The target is HisF, a subunit of imidazole glycerol phosphate synthase from Campylobacter jejuni subsp. jejuni serotype O:6. The site consists mostly of loops, where exposed backbone lies among nonpolar and charged side chains.

Target sequence: MLTKRIIACLDVKDGRVVKGTQFKNHKDMGDIIELARYYSQNGIDELVFYDIAASARKERISREWVSEVAKNINIPFCVAGGIKSEEDAAELLANGADKISINSPALNDPSLITRLAKSFGVQCVVVGIDSFKDENGNLKVFQYTGDEKTSKHSGKSTLEWVKEVQDLGAGEIVLNMMNQDGVKNGYDLEQLKAVYKICKVPLIASGGAGKMEHFLEAFKLGIDGALAASVFHQKLIDIKELKIYLKNQGLSIRI

Starting 64-residue minibinder: MKLKDLPKKDKNYLKMVLRQAKRYIPELYKKLTPENLKKLVEFFYIQGVPKEIAKEYIKEYFKK

Predicted structure:
Amino acid sequence: MLTKRIIACLDVKDGRVVKGTQFKNHKDMGDIIELARYYSQNGIDELVFYDIAASARKERISREWVSEVAKNINIPFCVAGGIKSEEDAAELLANGADKISINSPALNDPSLITRLAKSFGVQCVVVGIDSFKDENGNLKVFQYTGDEKTSKHSGKSTLEWVKEVQDLGAGEIVLNMMNQDGVKNGYDLEQLKAVYKICKVPLIASGGAGKMEHFLEAFKLGIDGALAASVFHQKLIDIKELKIYLKNQGLSIRI
Amino acid sequence: MKLKDLPKKDKNYLKMVLRQAKRYIPELYKKLTPENLKKLVEFFYIQGVPKEIAKEYIKEYFKK
Repeated sequence: MLTKRIIACLDVKDGRVVKGTQFKNHKDMGDIIELARYYSQNGIDELVFYDIAASARKERISREWVSEVAKNINIPFCVAGGIKSEEDAAELLANGADKISINSPALNDPSLITRLAKSFGVQCVVVGIDSFKDENGNLKVFQYTGDEKTSKHSGKSTLEWVKEVQDLGAGEIVLNMMNQDGVKNGYDLEQLKAVYKICKVPLIASGGAGKMEHFLEAFKLGIDGALAASVFHQKLIDIKELKIYLKNQGLSIRI
Repeated sequence: MKLKDLPKKDKNYLKMVLRQAKRYIPELYKKLTPENLKKLVEFFYIQGVPKEIAKEYIKEYFKK
């Protein structure tokens, strides 16, 4: 059995790590390379870098930091944000990213998933899904969620989109549970269970982690990874302690 | 457990780890020696792959 993955997400803007928690401002959390090395050396199994500048701008921008990260860590890392074509993905993978993640571009053109999978392999293609639970409990896919002013309903239900992206060639799914994101009250276990039942690819939980028990609850469903940001950046959860806790609960965890 | 018993999703993860190893340890693609096999197995182990699974996967890859 492969080990479960504890994943840290770093927001990047203009070559710097930034951090937002229910705010629009971005706090400088230090140099990308220093934080990448810290997480790699302190028990994180995988890193995700979300490039806010690339996501927000319609133009290609230099991502020299990708090659520097690749030189400084030995764990897998994924780059998200602003990937709209095979050429965009090829550049990131050539600079040393192990995976790339797409969200709004895939909603705008679902064939992008298939083209990336054919060009680079299913194992390199992650689809991020921003899922919102409405007042009636219906799960809806949103896009452009990096800004309240741009966030909108895509017209797709979460479960239908999960099935569709897998058929199109997604190698992994990150489910961002918008109602839980930044709240630290736990992942949405009901939603995770429903999505997991139809997943034939790795499923990564995102949004809502606040304490070690939240990771345990999610992993007991059988999912493959759990992603958090602020609880790690703010050292509210010690990563090595978390892994020992999860391993002692019977999970296959890399120490 | 044997390589054939891994779920399809886990086999895809092995492909990603192999790609990462090609970047990190590029000399691997000259020849599979006992030393290179040991280095590869350790790299896969660091990425959460049991050594027996890693050894089987690496050997099958180099058979063509």

All structures and binding outcomes described here are computed rather than measured. Each design mutates the best binder so far, called the incumbent. Residues belong to the binder unless identified as the target's.

For binding to the target, D10→A + Q20→E + R23→N is predicted to be very harmful. The variant cannot be placed reliably. In the incumbent, D10 touches target L2, Q20 hydrogen-bonds to the backbone of target N74 and I75, and R23 forms a salt bridge with target D98. Removing that positive charge while adding a nearby carboxylate plausibly turns attraction into repulsion.

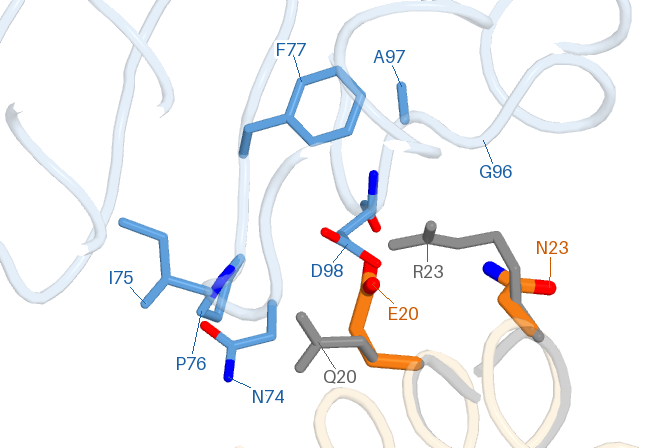
Q20→E + R23→N overlaid on the incumbent's pose near target N74, I75 and D98, with old side chains gray, new ones orange and target residues blue. The close-ups each come from a single predicted structure, whose polar contacts are dashed; only those that persist from model to model count as bonds in the text.

The computed outcome for Q20→A, compared with the incumbent, is a wash. Alanine only grazes target D98, giving up glutamine's hydrogen bonds and its contact with target P76, while Q47 loses its backbone bond to target R254. The polar contacts of Q20 therefore seem to bring little net benefit. The starting design stays.

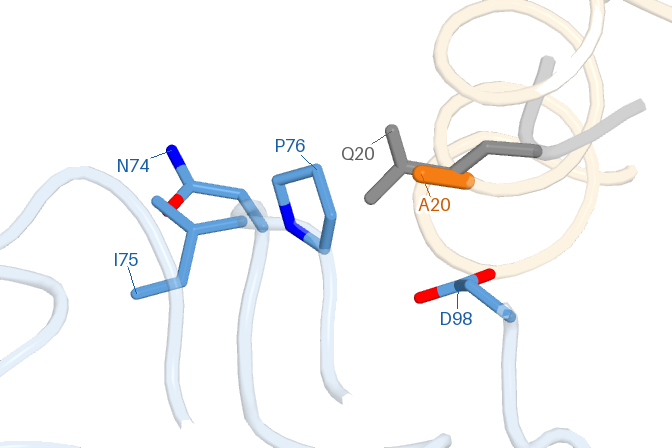
Q20→A beside target N74, I75, P76 and D98.

M1→Q + K15→Y + R19→I + F43→Y is expected to make the binder less potent than the incumbent. No dependable pose emerges. K15 previously lay against target Q123, while M1 and F43 made marginal contact. Isoleucine cannot reproduce the hydrogen bonds from R19 to the backbone of target L93 and A97, one possible cause of the loss.

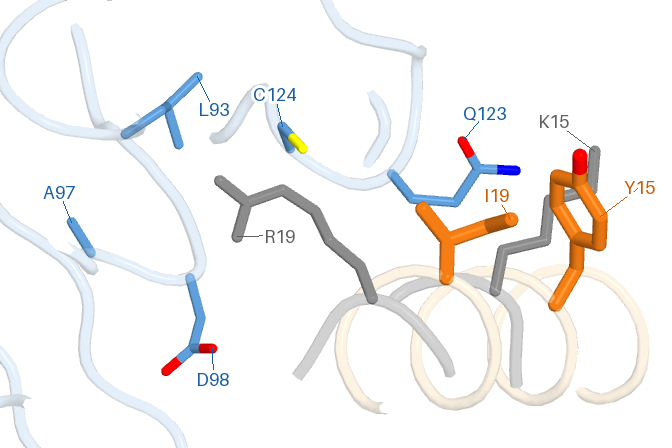
R19→I + K15→Y near target L93, A97 and Q123.

Against the target, the K15→H + Y24→W + P50→L variant is predicted to perform worse than the incumbent. Its placement is uncertain. The original residues meet target Q123, N74 and, faintly, the amino terminus, respectively. Tryptophan may be awkwardly large beside target N74, but the contacts do not establish a cause.

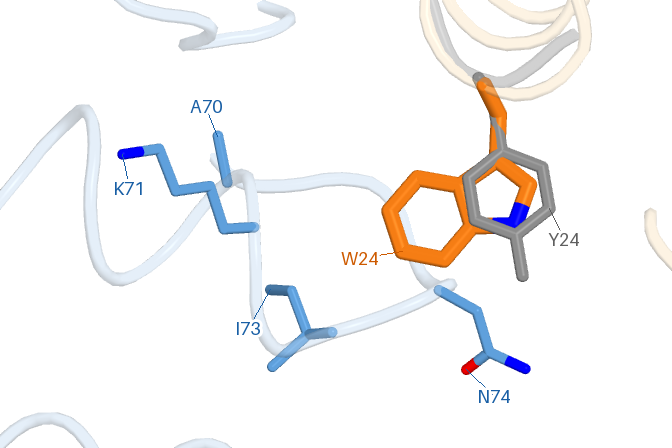
Y24→W near target A70, K71, I73 and N74.

When M16→F + G48→P + P50→L is modeled, the complex is strongly destabilized, and its geometry is unresolved. In the incumbent, M16 rests against target P76, K99 and Q123, and G48 shares a backbone hydrogen bond with target T3. Proline lacks an amide hydrogen and restricts the backbone, so it may disrupt this pairing.

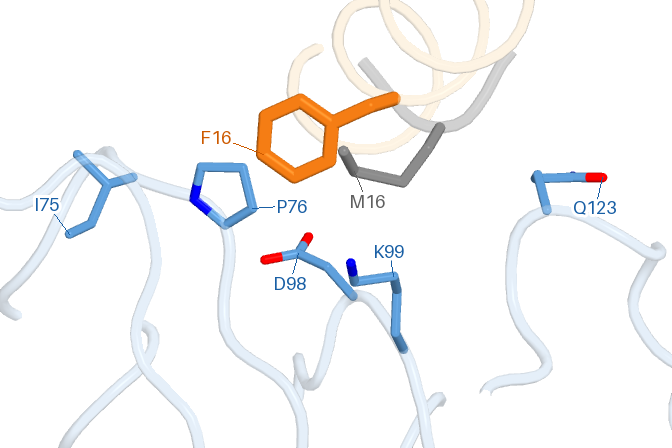
M16→F overlaid on the incumbent's pose near target P76, K99 and Q123.

For Q20→V, the prediction is much better binding. Valine gives up glutamine's backbone hydrogen bonds and nestles against target I75, P76 and D98. R23 gains hydrogen bonds to the backbone of target I73 and I75, and R19 gains contact with target D98, although Q47 loses its bond to target R254. Since alanine brings no gain, removing glutamine seems insufficient: valine probably supplies useful nonpolar bulk while leaving the backbone accessible to R23. This design becomes the incumbent.

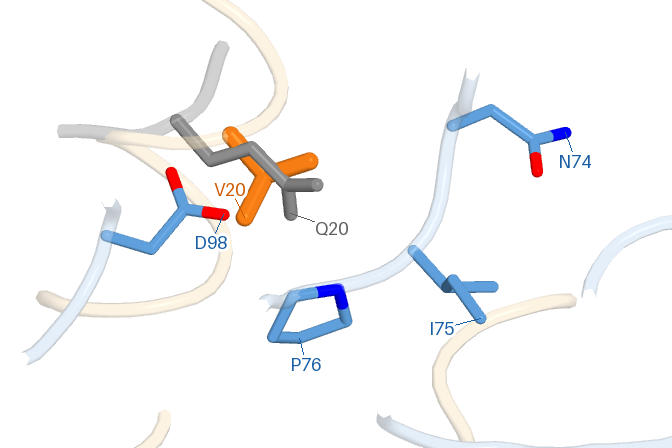
Q20→V beside target N74, I75, P76 and D98.

For binding, K15→V + V17→L + L18→M + Y24→V is predicted to be beneficial. V15 retains contact with target Q123, and V24 keeps target N74 but releases I73. L17 brushes target P76, while position 18 still makes no persistent contact. Elsewhere, Y13 gains packing and a hydrogen bond with target E46. The helix may sit more favorably, though no single mutation can be credited. All four are carried forward.

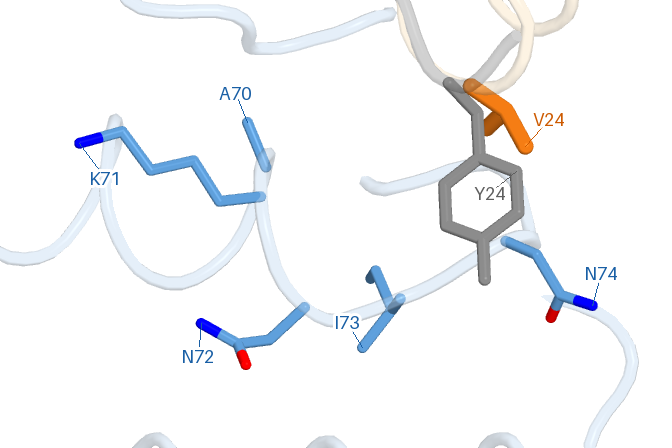
Y24→V alongside target residues A70 through N74.

The modeled outcome for D10→E + R23→L + F43→Y + G48→E, relative to the incumbent, is a large loss. The variant has no well-defined pose. Leucine can form neither the salt bridge from R23 to target D98 nor its hydrogen bonds to the backbone of target A70, I73 and I75. That is a likely cost, although replacing G48 beside target T3 may also matter.

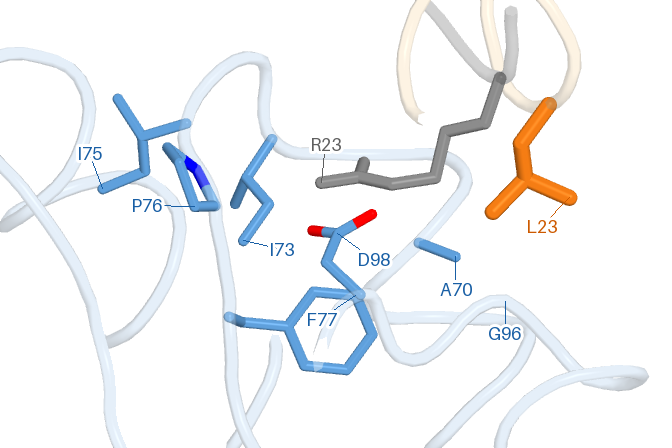
R23→L overlaid on the incumbent's pose near target A70, I73, I75 and D98.

M16→S is expected to render the binder far less potent. Methionine spans target P76, K99 and Q123, whereas serine scarcely reaches the latter two. The hydrogen bonds from Y13 to target E46 and from G48 to target T3 also disappear. This isolated mutation suggests that methionine's long nonpolar side chain both fills the local surface and steadies neighboring contacts.

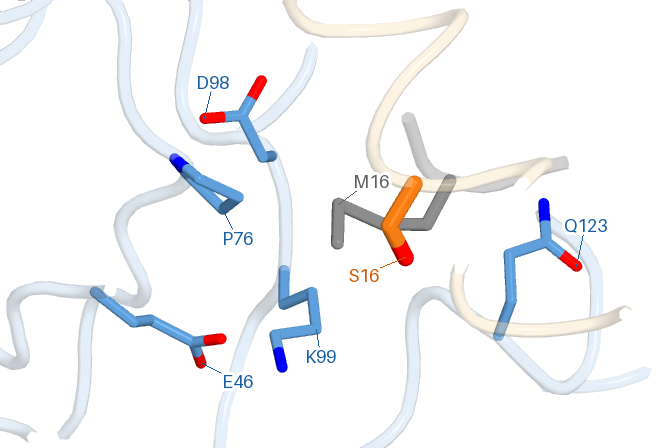
M16→S near target E46, P76, K99 and Q123.

The N12→Q + V24→A + G48→D variant is computed to perform far worse than the incumbent. Q12 makes fuller contact with target Q123, but A24 nearly loses target N74. D48 leans against target T3 without glycine's backbone hydrogen bond, and Y13 loses packing with target E46. The added side-chain contacts apparently do not offset these losses.

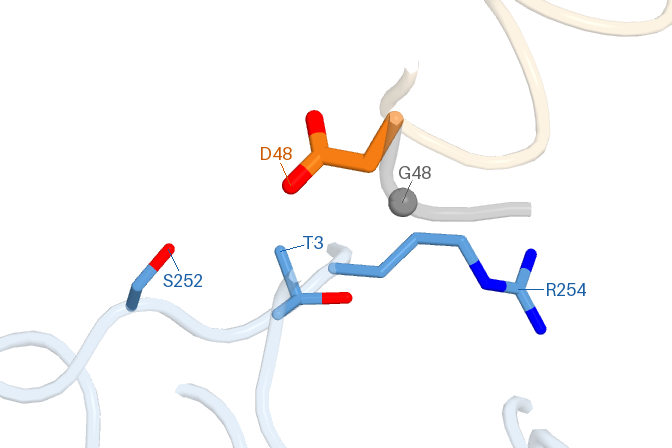
G48→D near target T3, S252 and R254.

When I25→L + F43→H + I46→N is modeled, the complex is stabilized. Position 25 still lacks lasting target contact, position 43 still skims target N74, and N46 loses the backbone bond that I46 made to target R254. Q47 trades its hydrogen bond to target N74 for packing against target I75 and P76. These contacts do not clearly explain the gain. The design becomes the incumbent.

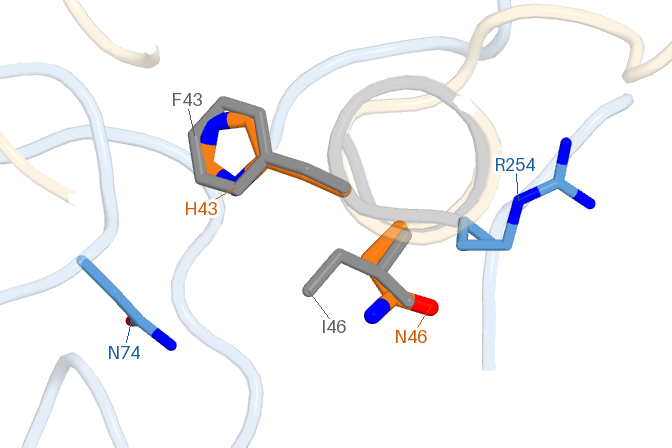
I46→N + F43→H near target N74 and R254.

For M16→F + Q47→K + G48→P, the computed verdict is much worse. F16 keeps methionine's partners and adds target D98. However, K47 leaves target I75 and P76, P48 loses target T3, and Y45 loses its backbone bond to target R254. The damage plausibly centers on the end of the binder's third helix and the following loop.

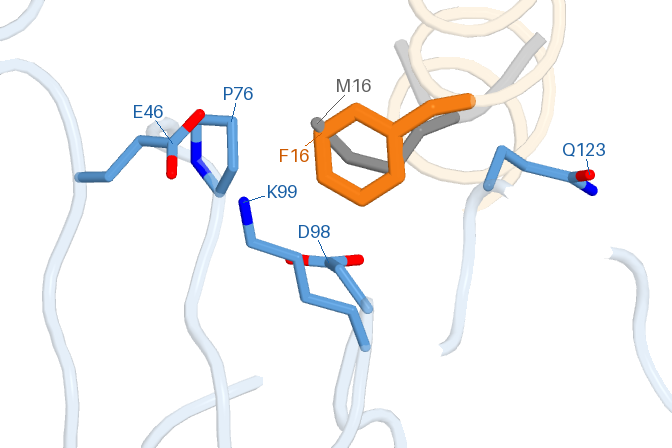
M16→F among target P76, D98, K99 and Q123.

For target binding, Y13→V + V15→A + R23→T + Y45→F is predicted to be severely harmful. No trustworthy arrangement is found. The mutations remove the hydroxyls that link Y13 to target E46 and Y45 to target R254, and shorten the side chain facing target Q123. Threonine, short and uncharged, is also unlikely to sustain the network around R23.

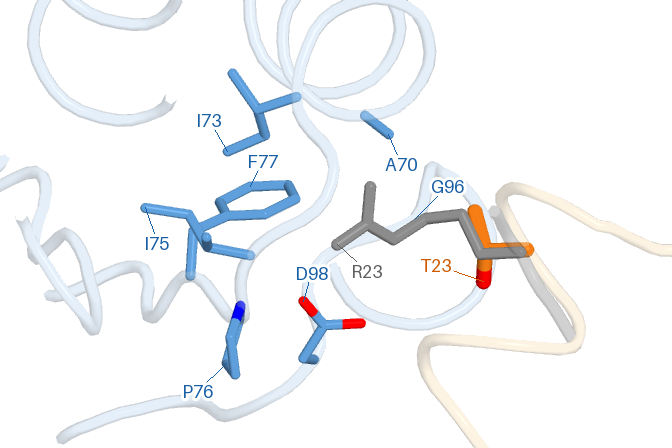
R23→T overlaid on the incumbent's pose near target A70, I73, I75 and D98.

The predicted outcome for M1→F + M16→D + Y45→E + N46→H, against the incumbent, is a heavy loss. The new contacts cannot be assigned reliably. M1 and N46 were peripheral, but Y45 engaged target R254. Aspartate at position 16 removes nonpolar bulk and could bring negative charge close to target E46 and D98.

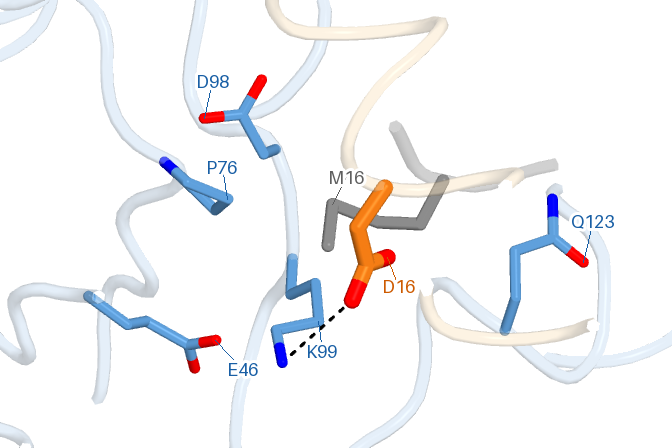
M16→D near target E46, P76, D98 and K99.

M16→F + Y45→F + Q47→D + V49→I is expected to leave the binder less potent. F16 again adds target D98, I49 keeps target L2, and D47 exchanges target I75 and P76 for backbone bonding with target T3. F45 disengages from target R254, and Y13 from target E46. Losing these tyrosine interactions may outweigh the additions.

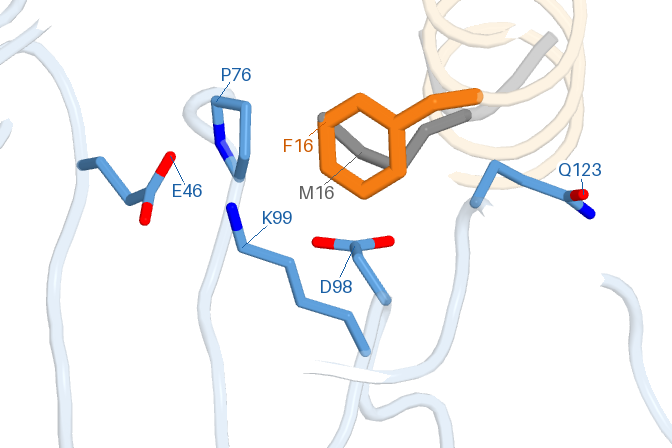
M16→F beside target E46, P76, D98 and Q123.

Against the target, the M16→L + V24→F + N46→A + G48→S variant is modeled as performing worse than the incumbent. F24 spreads across target K71 through N74, and A46 gains a backbone bond to target R254. However, L16 swaps target Q123 for D98, S48 touches target T3 without the backbone bond, and Y13 loses packing with target E46. Broader contact at position 24 apparently fails to compensate.

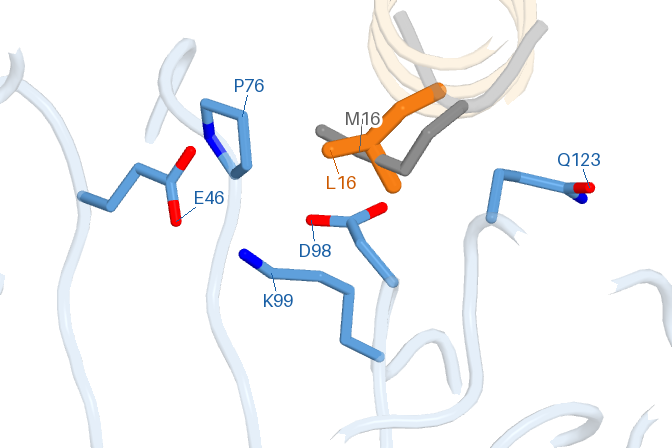
M16→L near target P76, D98, K99 and Q123.

The best design overall carries K15→V + V17→L + L18→M + Q20→V + Y24→V + I25→L + F43→H + I46→N. It is predicted to bind far better than the starting design, with a confidently modeled interface.

Final sequence: MKLKDLPKKDKNYLVMLMRVAKRVLPELYKKLTPENLKKLVEHFYNQGVPKEIAKEYIKEYFKK

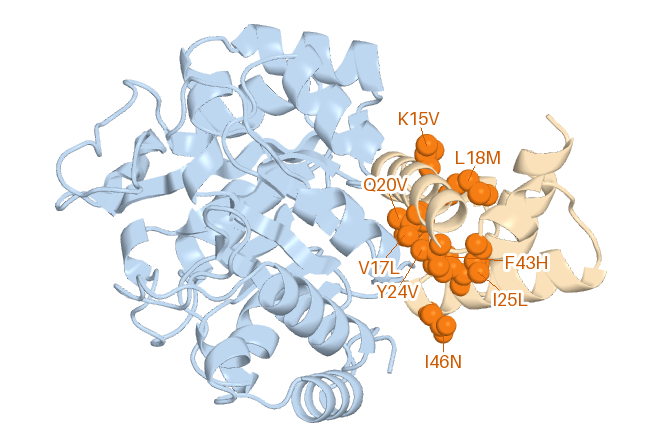
The whole final complex, with the target pale blue, the binder pale orange and side chains that differ from the start as orange spheres.

The predictions favor an interface carried mainly by the binder's first helix. The clearest evidence, from single mutations, supports a compact nonpolar valine at position 20, against target P76 and D98, and a long, flexible methionine at 16, across target P76, K99 and Q123. Combined mutations and modeled contacts support arginines at 19 and 23 to bond with exposed target backbone, with R23 also pairing with target D98. They likewise support tyrosines at 13 and 45, facing target E46 and R254, and glycine at 48 for backbone pairing with target T3. K9 bridges to target D224, but its contribution is untested.

The predictions disfavor small polar residues at 16, and no design with phenylalanine or leucine there improves. They also argue against replacing R23, Y45 or G48, although those changes occur only alongside other mutations.